Biochemist: A phenylalanine in a loop is the only aromatic residue at our site on glutaredoxin. We have an 87-residue minibinder to set against it.

The target reads: MNIFSKDTDKGKHVSGIDRGKIVMYGLSTCVWCKKTKKLLTDLGVDFEYVFVDLLEEEEKSNAIKQVSRFNPSVSFPTTILNDEKAIVGFKEKQIREALGF

The starting binder reads: GNSYEKYLALLDFAGFYEELFRILMIIGDKKLSKMYKRLSIRLANEIDNAKDFEEAKKVVKKYRKKFKKIAKKARKALKKLEKKLNQ

Predicted starting complex, target first:
Amino acid sequence: MNIFSKDTDKGKHVSGIDRGKIVMYGLSTCVWCKKTKKLLTDLGVDFEYVFVDLLEEEEKSNAIKQVSRFNPSVSFPTTILNDEKAIVGFKEKQIREALGF
Amino acid sequence: GNSYEKYLALLDFAGFYEELFRILMIIGDKKLSKMYKRLSIRLANEIDNAKDFEEAKKVVKKYRKKFKKIAKKARKALKKLEKKLNQ
């Protein structure tokens, strides 16, 4: 299911180098989420970001379920790699290492 | 100043904003959640359009008041839910 609907989604795909599937879940006004988005952008990797606070109720519920599978605290940002592993919070060193930088 | 520096205006608001998001998810109130989403979209747009840190601070201050009204209702509902679960 595509969690990005047309006009109501505040998630975007950012084109870049393929270092695996990267999805950052965050809140639109969270500084640490903006910093994580900036880091991924500066690294030049292909990634998606989702601001769950701006999603419609059904998409929001689905995104929260996805986050909770890897981060039961449901804190933000949570960056999910290859649908297997999550990096919780703004963790510059961990993100660089996980993506091969 | 620096175009990214204006987003530092959100720093002291971010914790409150995230806590409120959690409360809304716990209580499952669709009406309050829609109000939160609407205000969040407006805040995001106004912060993006703010020309500097000082203008962004004024925007955050304005929206903090609006989110506090939602928070008051959400915390009341959370207390009721917690009492039910402790019966």

Structural biologist: Every structure and binding change here is computed by a prediction model, not measured. Each candidate is built from and compared with the incumbent, the best design so far.

Biochemist: Does the binder swap F21L raise, lower or preserve binding?

Structural biologist: It lowers predicted binding, so the start stays. Leucine keeps this helix 1 position hydrophobic but offers less surface than phenylalanine. Neither design docks convincingly, so contacts cannot explain the decline.

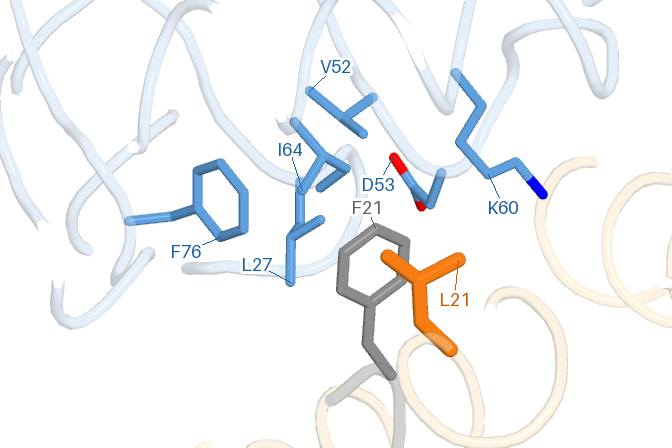
Binder swap F21L, with the old side chain gray, the new one orange, and target residues including L27, V52 and I64 blue. Only one of the repeated predictions is pictured each time, with dashes for its possible hydrogen bonds; some don't hold up in repeat predictions, and the text doesn't count them.

Biochemist: Does R22H/S40Q leave affinity intact?

Structural biologist: No, predicted affinity drops, and both swaps are discarded. Helix 1 loses a long cation and helix 2 gains bulk, but without a reliable placement I cannot say which matters.

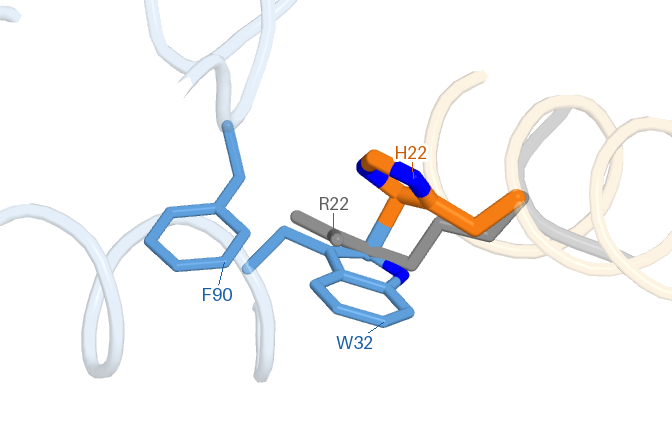
R22H with target W32 and F90, the old binder overlaid on the new pose.

Biochemist: What is the expected outcome of K37R/D52S?

Structural biologist: Probably much improved binding, and this becomes the incumbent. The binder now has a credible pose. Its R37, on helix 2, hydrogen-bonds to the backbone of target L54 and L55, lies against both, and forms a salt bridge with target E56. Arginine's flat guanidinium offers more hydrogen-bond donors than lysine's amine, which may suit that stretch. Binder S52, in a loop, makes no lasting contact, although neither swap is isolated.

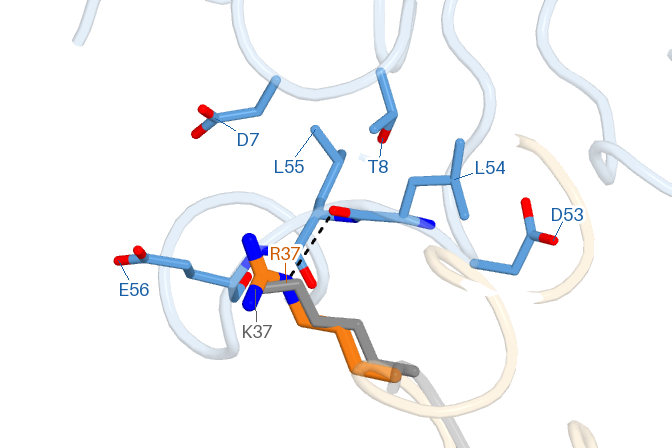
K37R beside target L54, L55 and E56.

Biochemist: Should I expect N45T to boost binding?

Structural biologist: Yes, a boost is predicted, and T45 carries forward. On binder helix 2, N45 rests against target T8, whereas threonine has no consistent partner. Losing that contact does not explain the gain.

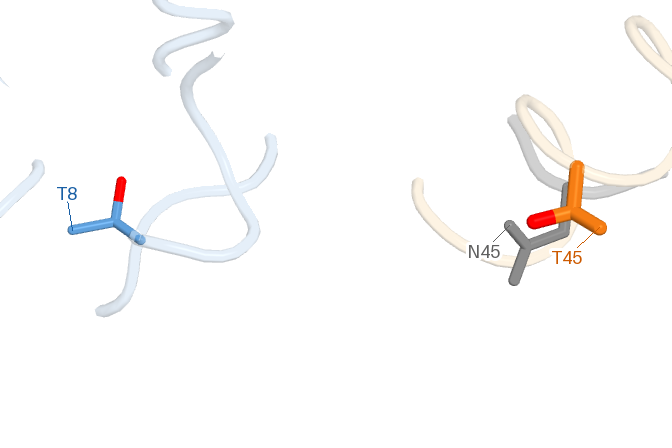
N45T with target T8.

Biochemist: Does Y4F/L10Q raise, lower or preserve binding?

Structural biologist: It roughly preserves predicted binding, so the incumbent stays. On binder helix 1, Y4 has no regular partner, while F4 settles against target V31, K34 and K35. Binder position 10 meets target T29 either way. The polar glutamine might offset a gain from the ring, or both swaps might matter little.

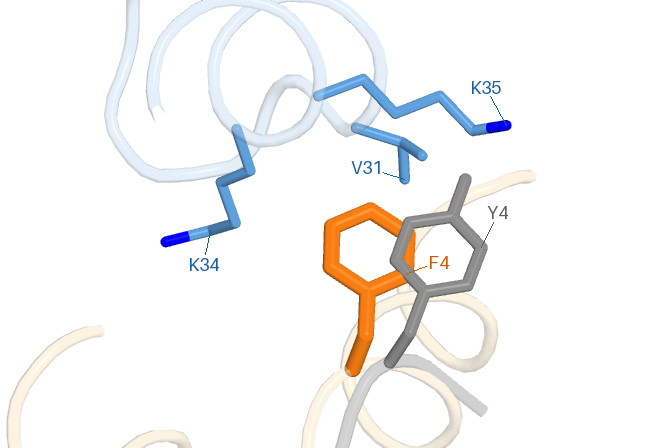
Y4F beside target V31, K34 and K35.

Biochemist: Does S40F leave affinity intact?

Structural biologist: No, predicted affinity drops sharply, and serine stays. Binder S40 only grazes target S28, D53 and L54, and with phenylalanine the complex loses its defined arrangement. I infer that helix 2 passes too close to the target here to admit a ring.

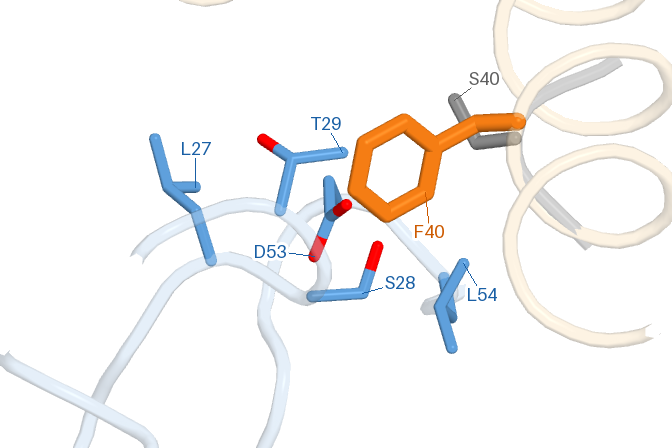
S40F overlaid on the earlier pose, near target S28, D53 and L54.

Biochemist: What outcome is expected for Y17R/R37F?

Structural biologist: Probably greatly diminished binding, so neither swap is kept. Binder Y17 lies against target T29 and hydrogen-bonds to target D53, while binder R37 bonds to the target's L54 backbone. The candidate has no dependable pose. Phenylalanine cannot donate that backbone bond, and arginine may fit the tyrosine's space poorly, but their costs cannot be separated.

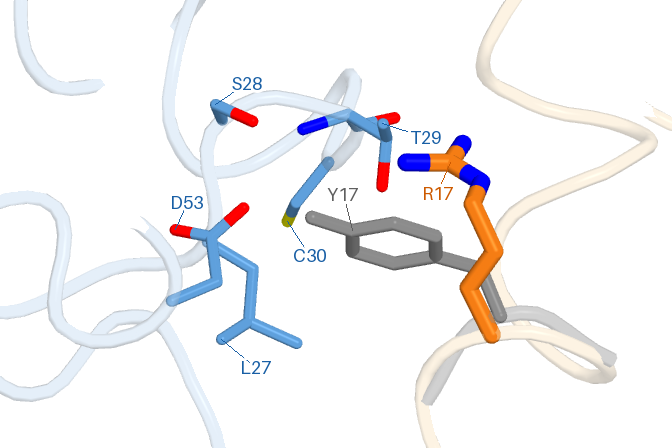
Y17R superimposed on the earlier pose, near target L27, T29 and D53.

Biochemist: Should I expect a boost from L10I/R22L?

Structural biologist: No, expect a steep decline, leaving the incumbent in place. Binder I10 still touches target T29, as leucine does. Binder R22, however, hydrogen-bonds to the backbone of target S73 and V74, whereas L22 merely brushes V74. Losing those bonds is a plausible cause, though isoleucine's branching could also trouble helix 1.

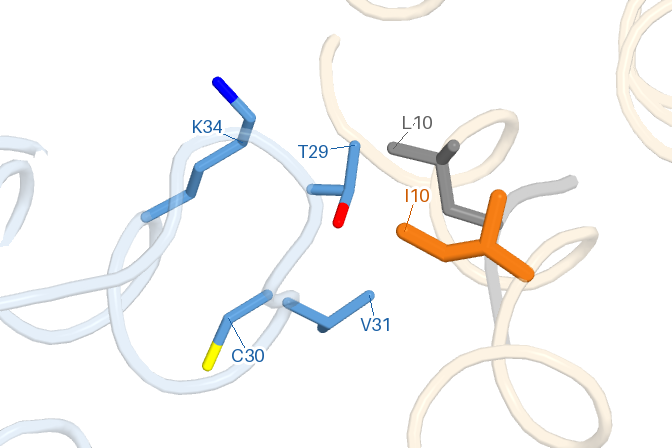
L10I with target T29, C30, V31 and K34.

Biochemist: Does R22Y/L43T raise, lower or preserve binding?

Structural biologist: It lowers predicted binding greatly and is set aside. Binder Y22 keeps a backbone bond to target V74 and meets the target's loop phenylalanine, F76, but loses the bond to S73. Binder position 43 skims target T29 before and after. Elsewhere, binder F13 reaches target T29, and binder D48 pairs with target K34. These additions may not replace arginine's charge and bonding, or threonine may weaken helix 2.

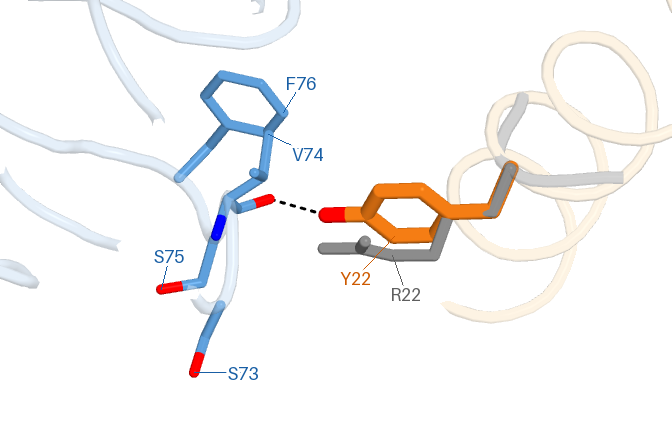
R22Y beside target S73, V74, S75 and F76.

Biochemist: Does Y4F/Y36F leave affinity unchanged?

Structural biologist: No, predicted affinity actually increases, making this the incumbent. Unlike Y4, binder F4 again nestles against target V31, K34 and K35, where valine and the lysines' hydrocarbon stems can accommodate a nonpolar ring. Binder position 36 only glances off target D53 with either side chain. Each swap removes a hydroxyl, and since Y4F gives no net gain alongside L10Q, I cannot credit it alone.

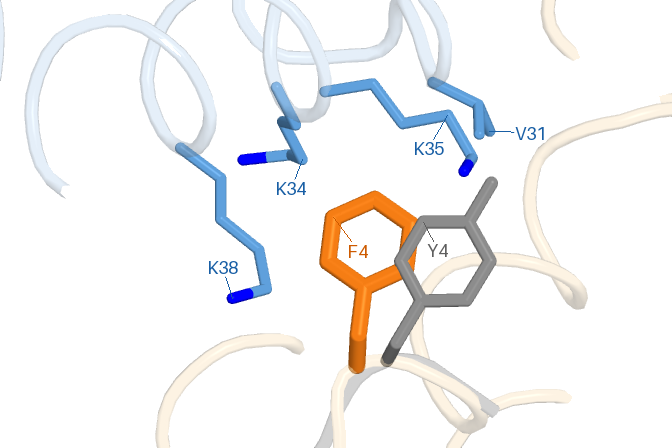
Y4F with target V31, K34, K35 and K38.

Biochemist: What is the expected outcome of E18N/S40F?

Structural biologist: Probably much weaker binding, so the incumbent holds. Binder E18 leans on target L27 and binder S40 lightly meets target D53 and L54, but the candidate cannot be placed reliably. S40F is very damaging alone, so this says little about E18N.

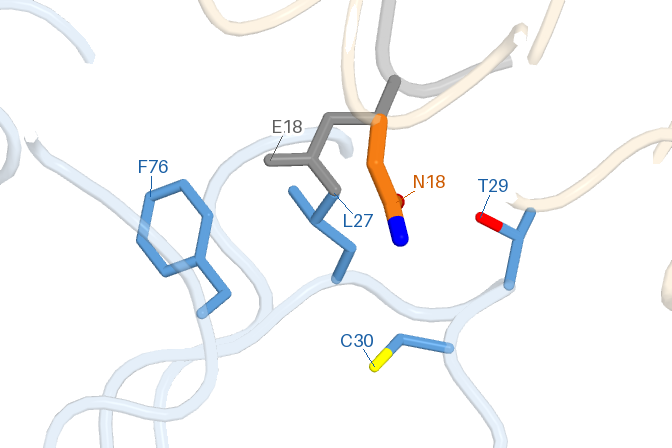
E18N with target L27, T29, C30 and F76.

Biochemist: Should I expect F21E to boost binding?

Structural biologist: No, expect a large decline, and phenylalanine stays. Binder F21 sits among target L27, V52, D53, K60 and I64, while the glutamate variant finds no convincing fit. Putting a carboxylate into this largely hydrophobic patch, beside an aspartate, is probably costly.

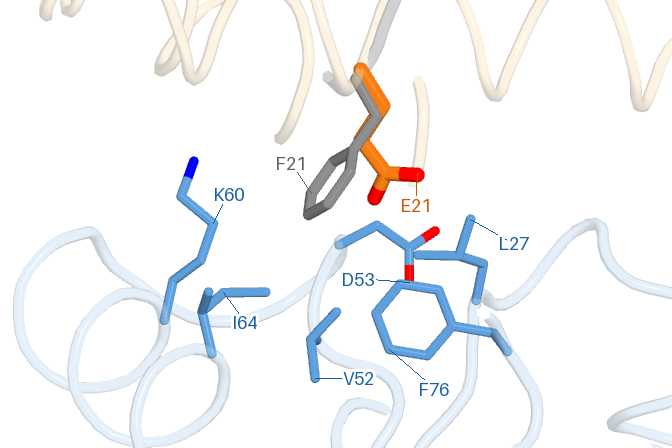
F21E overlaid on the earlier pose, among target L27, V52, D53, K60 and I64.

Biochemist: Does F21Y/S40H raise, lower or preserve binding?

Structural biologist: It lowers predicted binding severely, and neither swap survives. The docking becomes uncertain. Tyrosine adds a hydroxyl where binder F21 meets the hydrophobic patch, and histidine adds a ring where binder S40 approaches target D53 and L54. Either could be responsible, though crowding would agree with the other swaps at position 40.

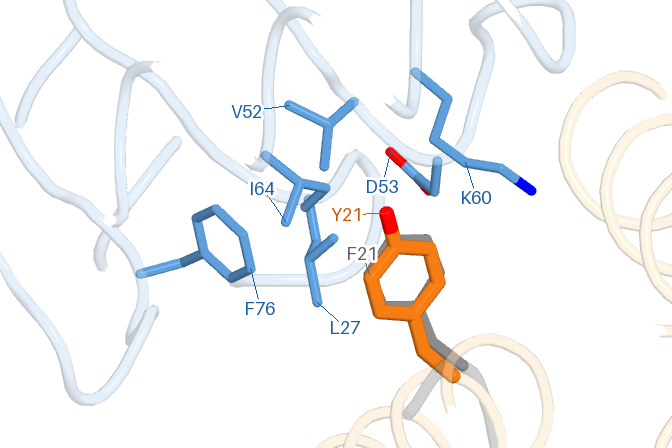
F21Y superimposed on the earlier pose, among target L27, V52, I64 and F76.

Biochemist: Does K6E/F36Y leave affinity intact?

Structural biologist: No, modelled affinity drops, so the incumbent remains. Binder position 6 has no persistent target contact either way, and position 36 still just brushes target D53. Yet the binder shifts: its F21 gains target F76, while its F4 loses target V31, K34 and K35. That lost packing may explain the decline, but either swap could cause the shift.

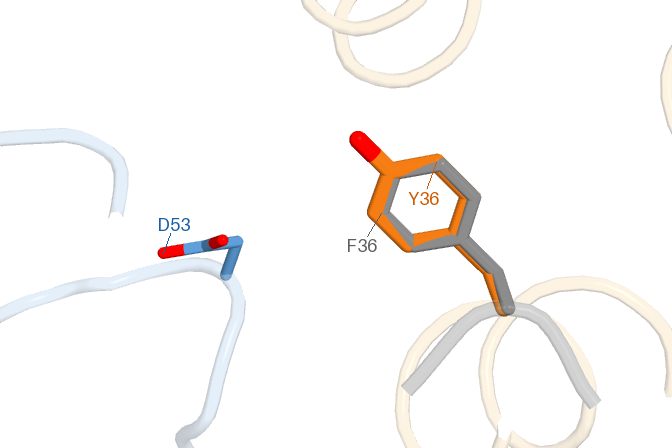
F36Y beside target D53.

Biochemist: What outcome is expected for Y7Q?

Structural biologist: Probably diminished binding, so tyrosine stays. On binder helix 1, Y7 lies against target K34, and Q7 touches both K34 and V31. However, binder F4 loses those same two residues, and binder L10 loses target T29. The tyrosine ring may help keep its neighbours seated.

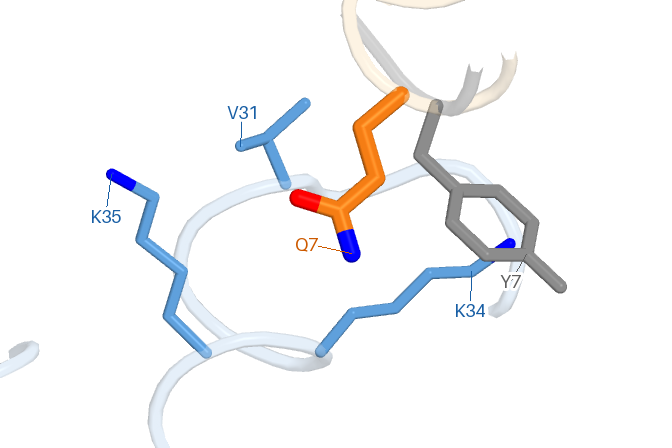
Y7Q with target V31, K34 and K35.

Biochemist: Should I expect S33K/I41V to boost binding?

Structural biologist: No, expect a major decline, and the pair is dropped. On binder helix 2, S33 scarcely reaches target E57 and K60, while K33 forms a salt bridge with E57. Binder position 41 grazes target L54 either way. Binder R37 also gains a salt bridge to target E56, and binder F13 and L43 settle against target T29. These added contacts leave the loss unexplained.

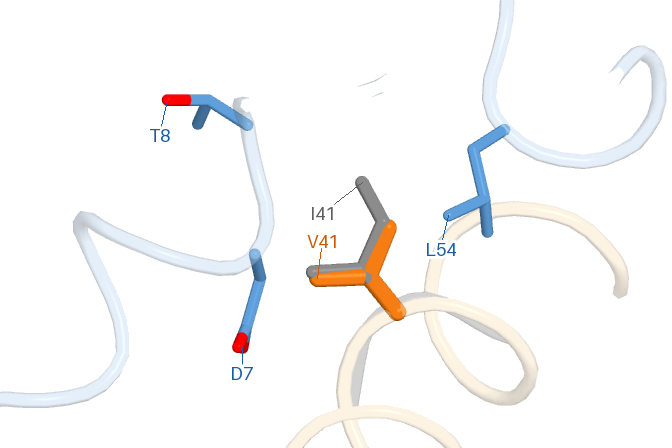
I41V with target D7, T8 and L54.

Biochemist: Which design comes out best overall?

Structural biologist: The one carrying Y4F/Y36F/K37R/N45T/D52S, with a confidently modelled interface and far better predicted binding than the start.

Its sequence is: GNSFEKYLALLDFAGFYEELFRILMIIGDKKLSKMFRRLSIRLATEIDNAKSFEEAKKVVKKYRKKFKKIAKKARKALKKLEKKLNQ

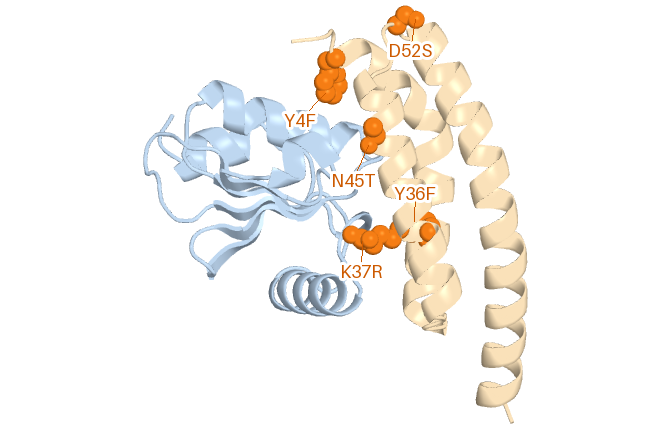
The whole final complex, with the target pale blue, the binder pale orange and side chains that differ from the start as orange spheres.

Biochemist: So what does this target want from a binder?

Structural biologist: The predictions favor an aromatic and hydrophobic face on helix 1. Binder F21 occupies the patch around target L27, V52 and I64, with binder M25 alongside, and both leucine and glutamate at 21 fare worse. Binder Y17 combines packing with a hydrogen bond to target D53. Binder F4, Y7, L10 and L11 cover target T29, V31, K34 and K35, with tyrosine preferred over glutamine at 7.

They also favor designs whose arginines reach the target's backbone: binder R22 to target S73 and V74, and binder R37 to target L54. That evidence comes from paired swaps, as does the support for binder F4 and F36. Threonine is preferred to asparagine at binder position 45, for reasons the contacts do not show.

Keep binder position 40 small, avoid a negative charge at 21, and do not assume that extra contacts or salt bridges mean stronger predicted binding.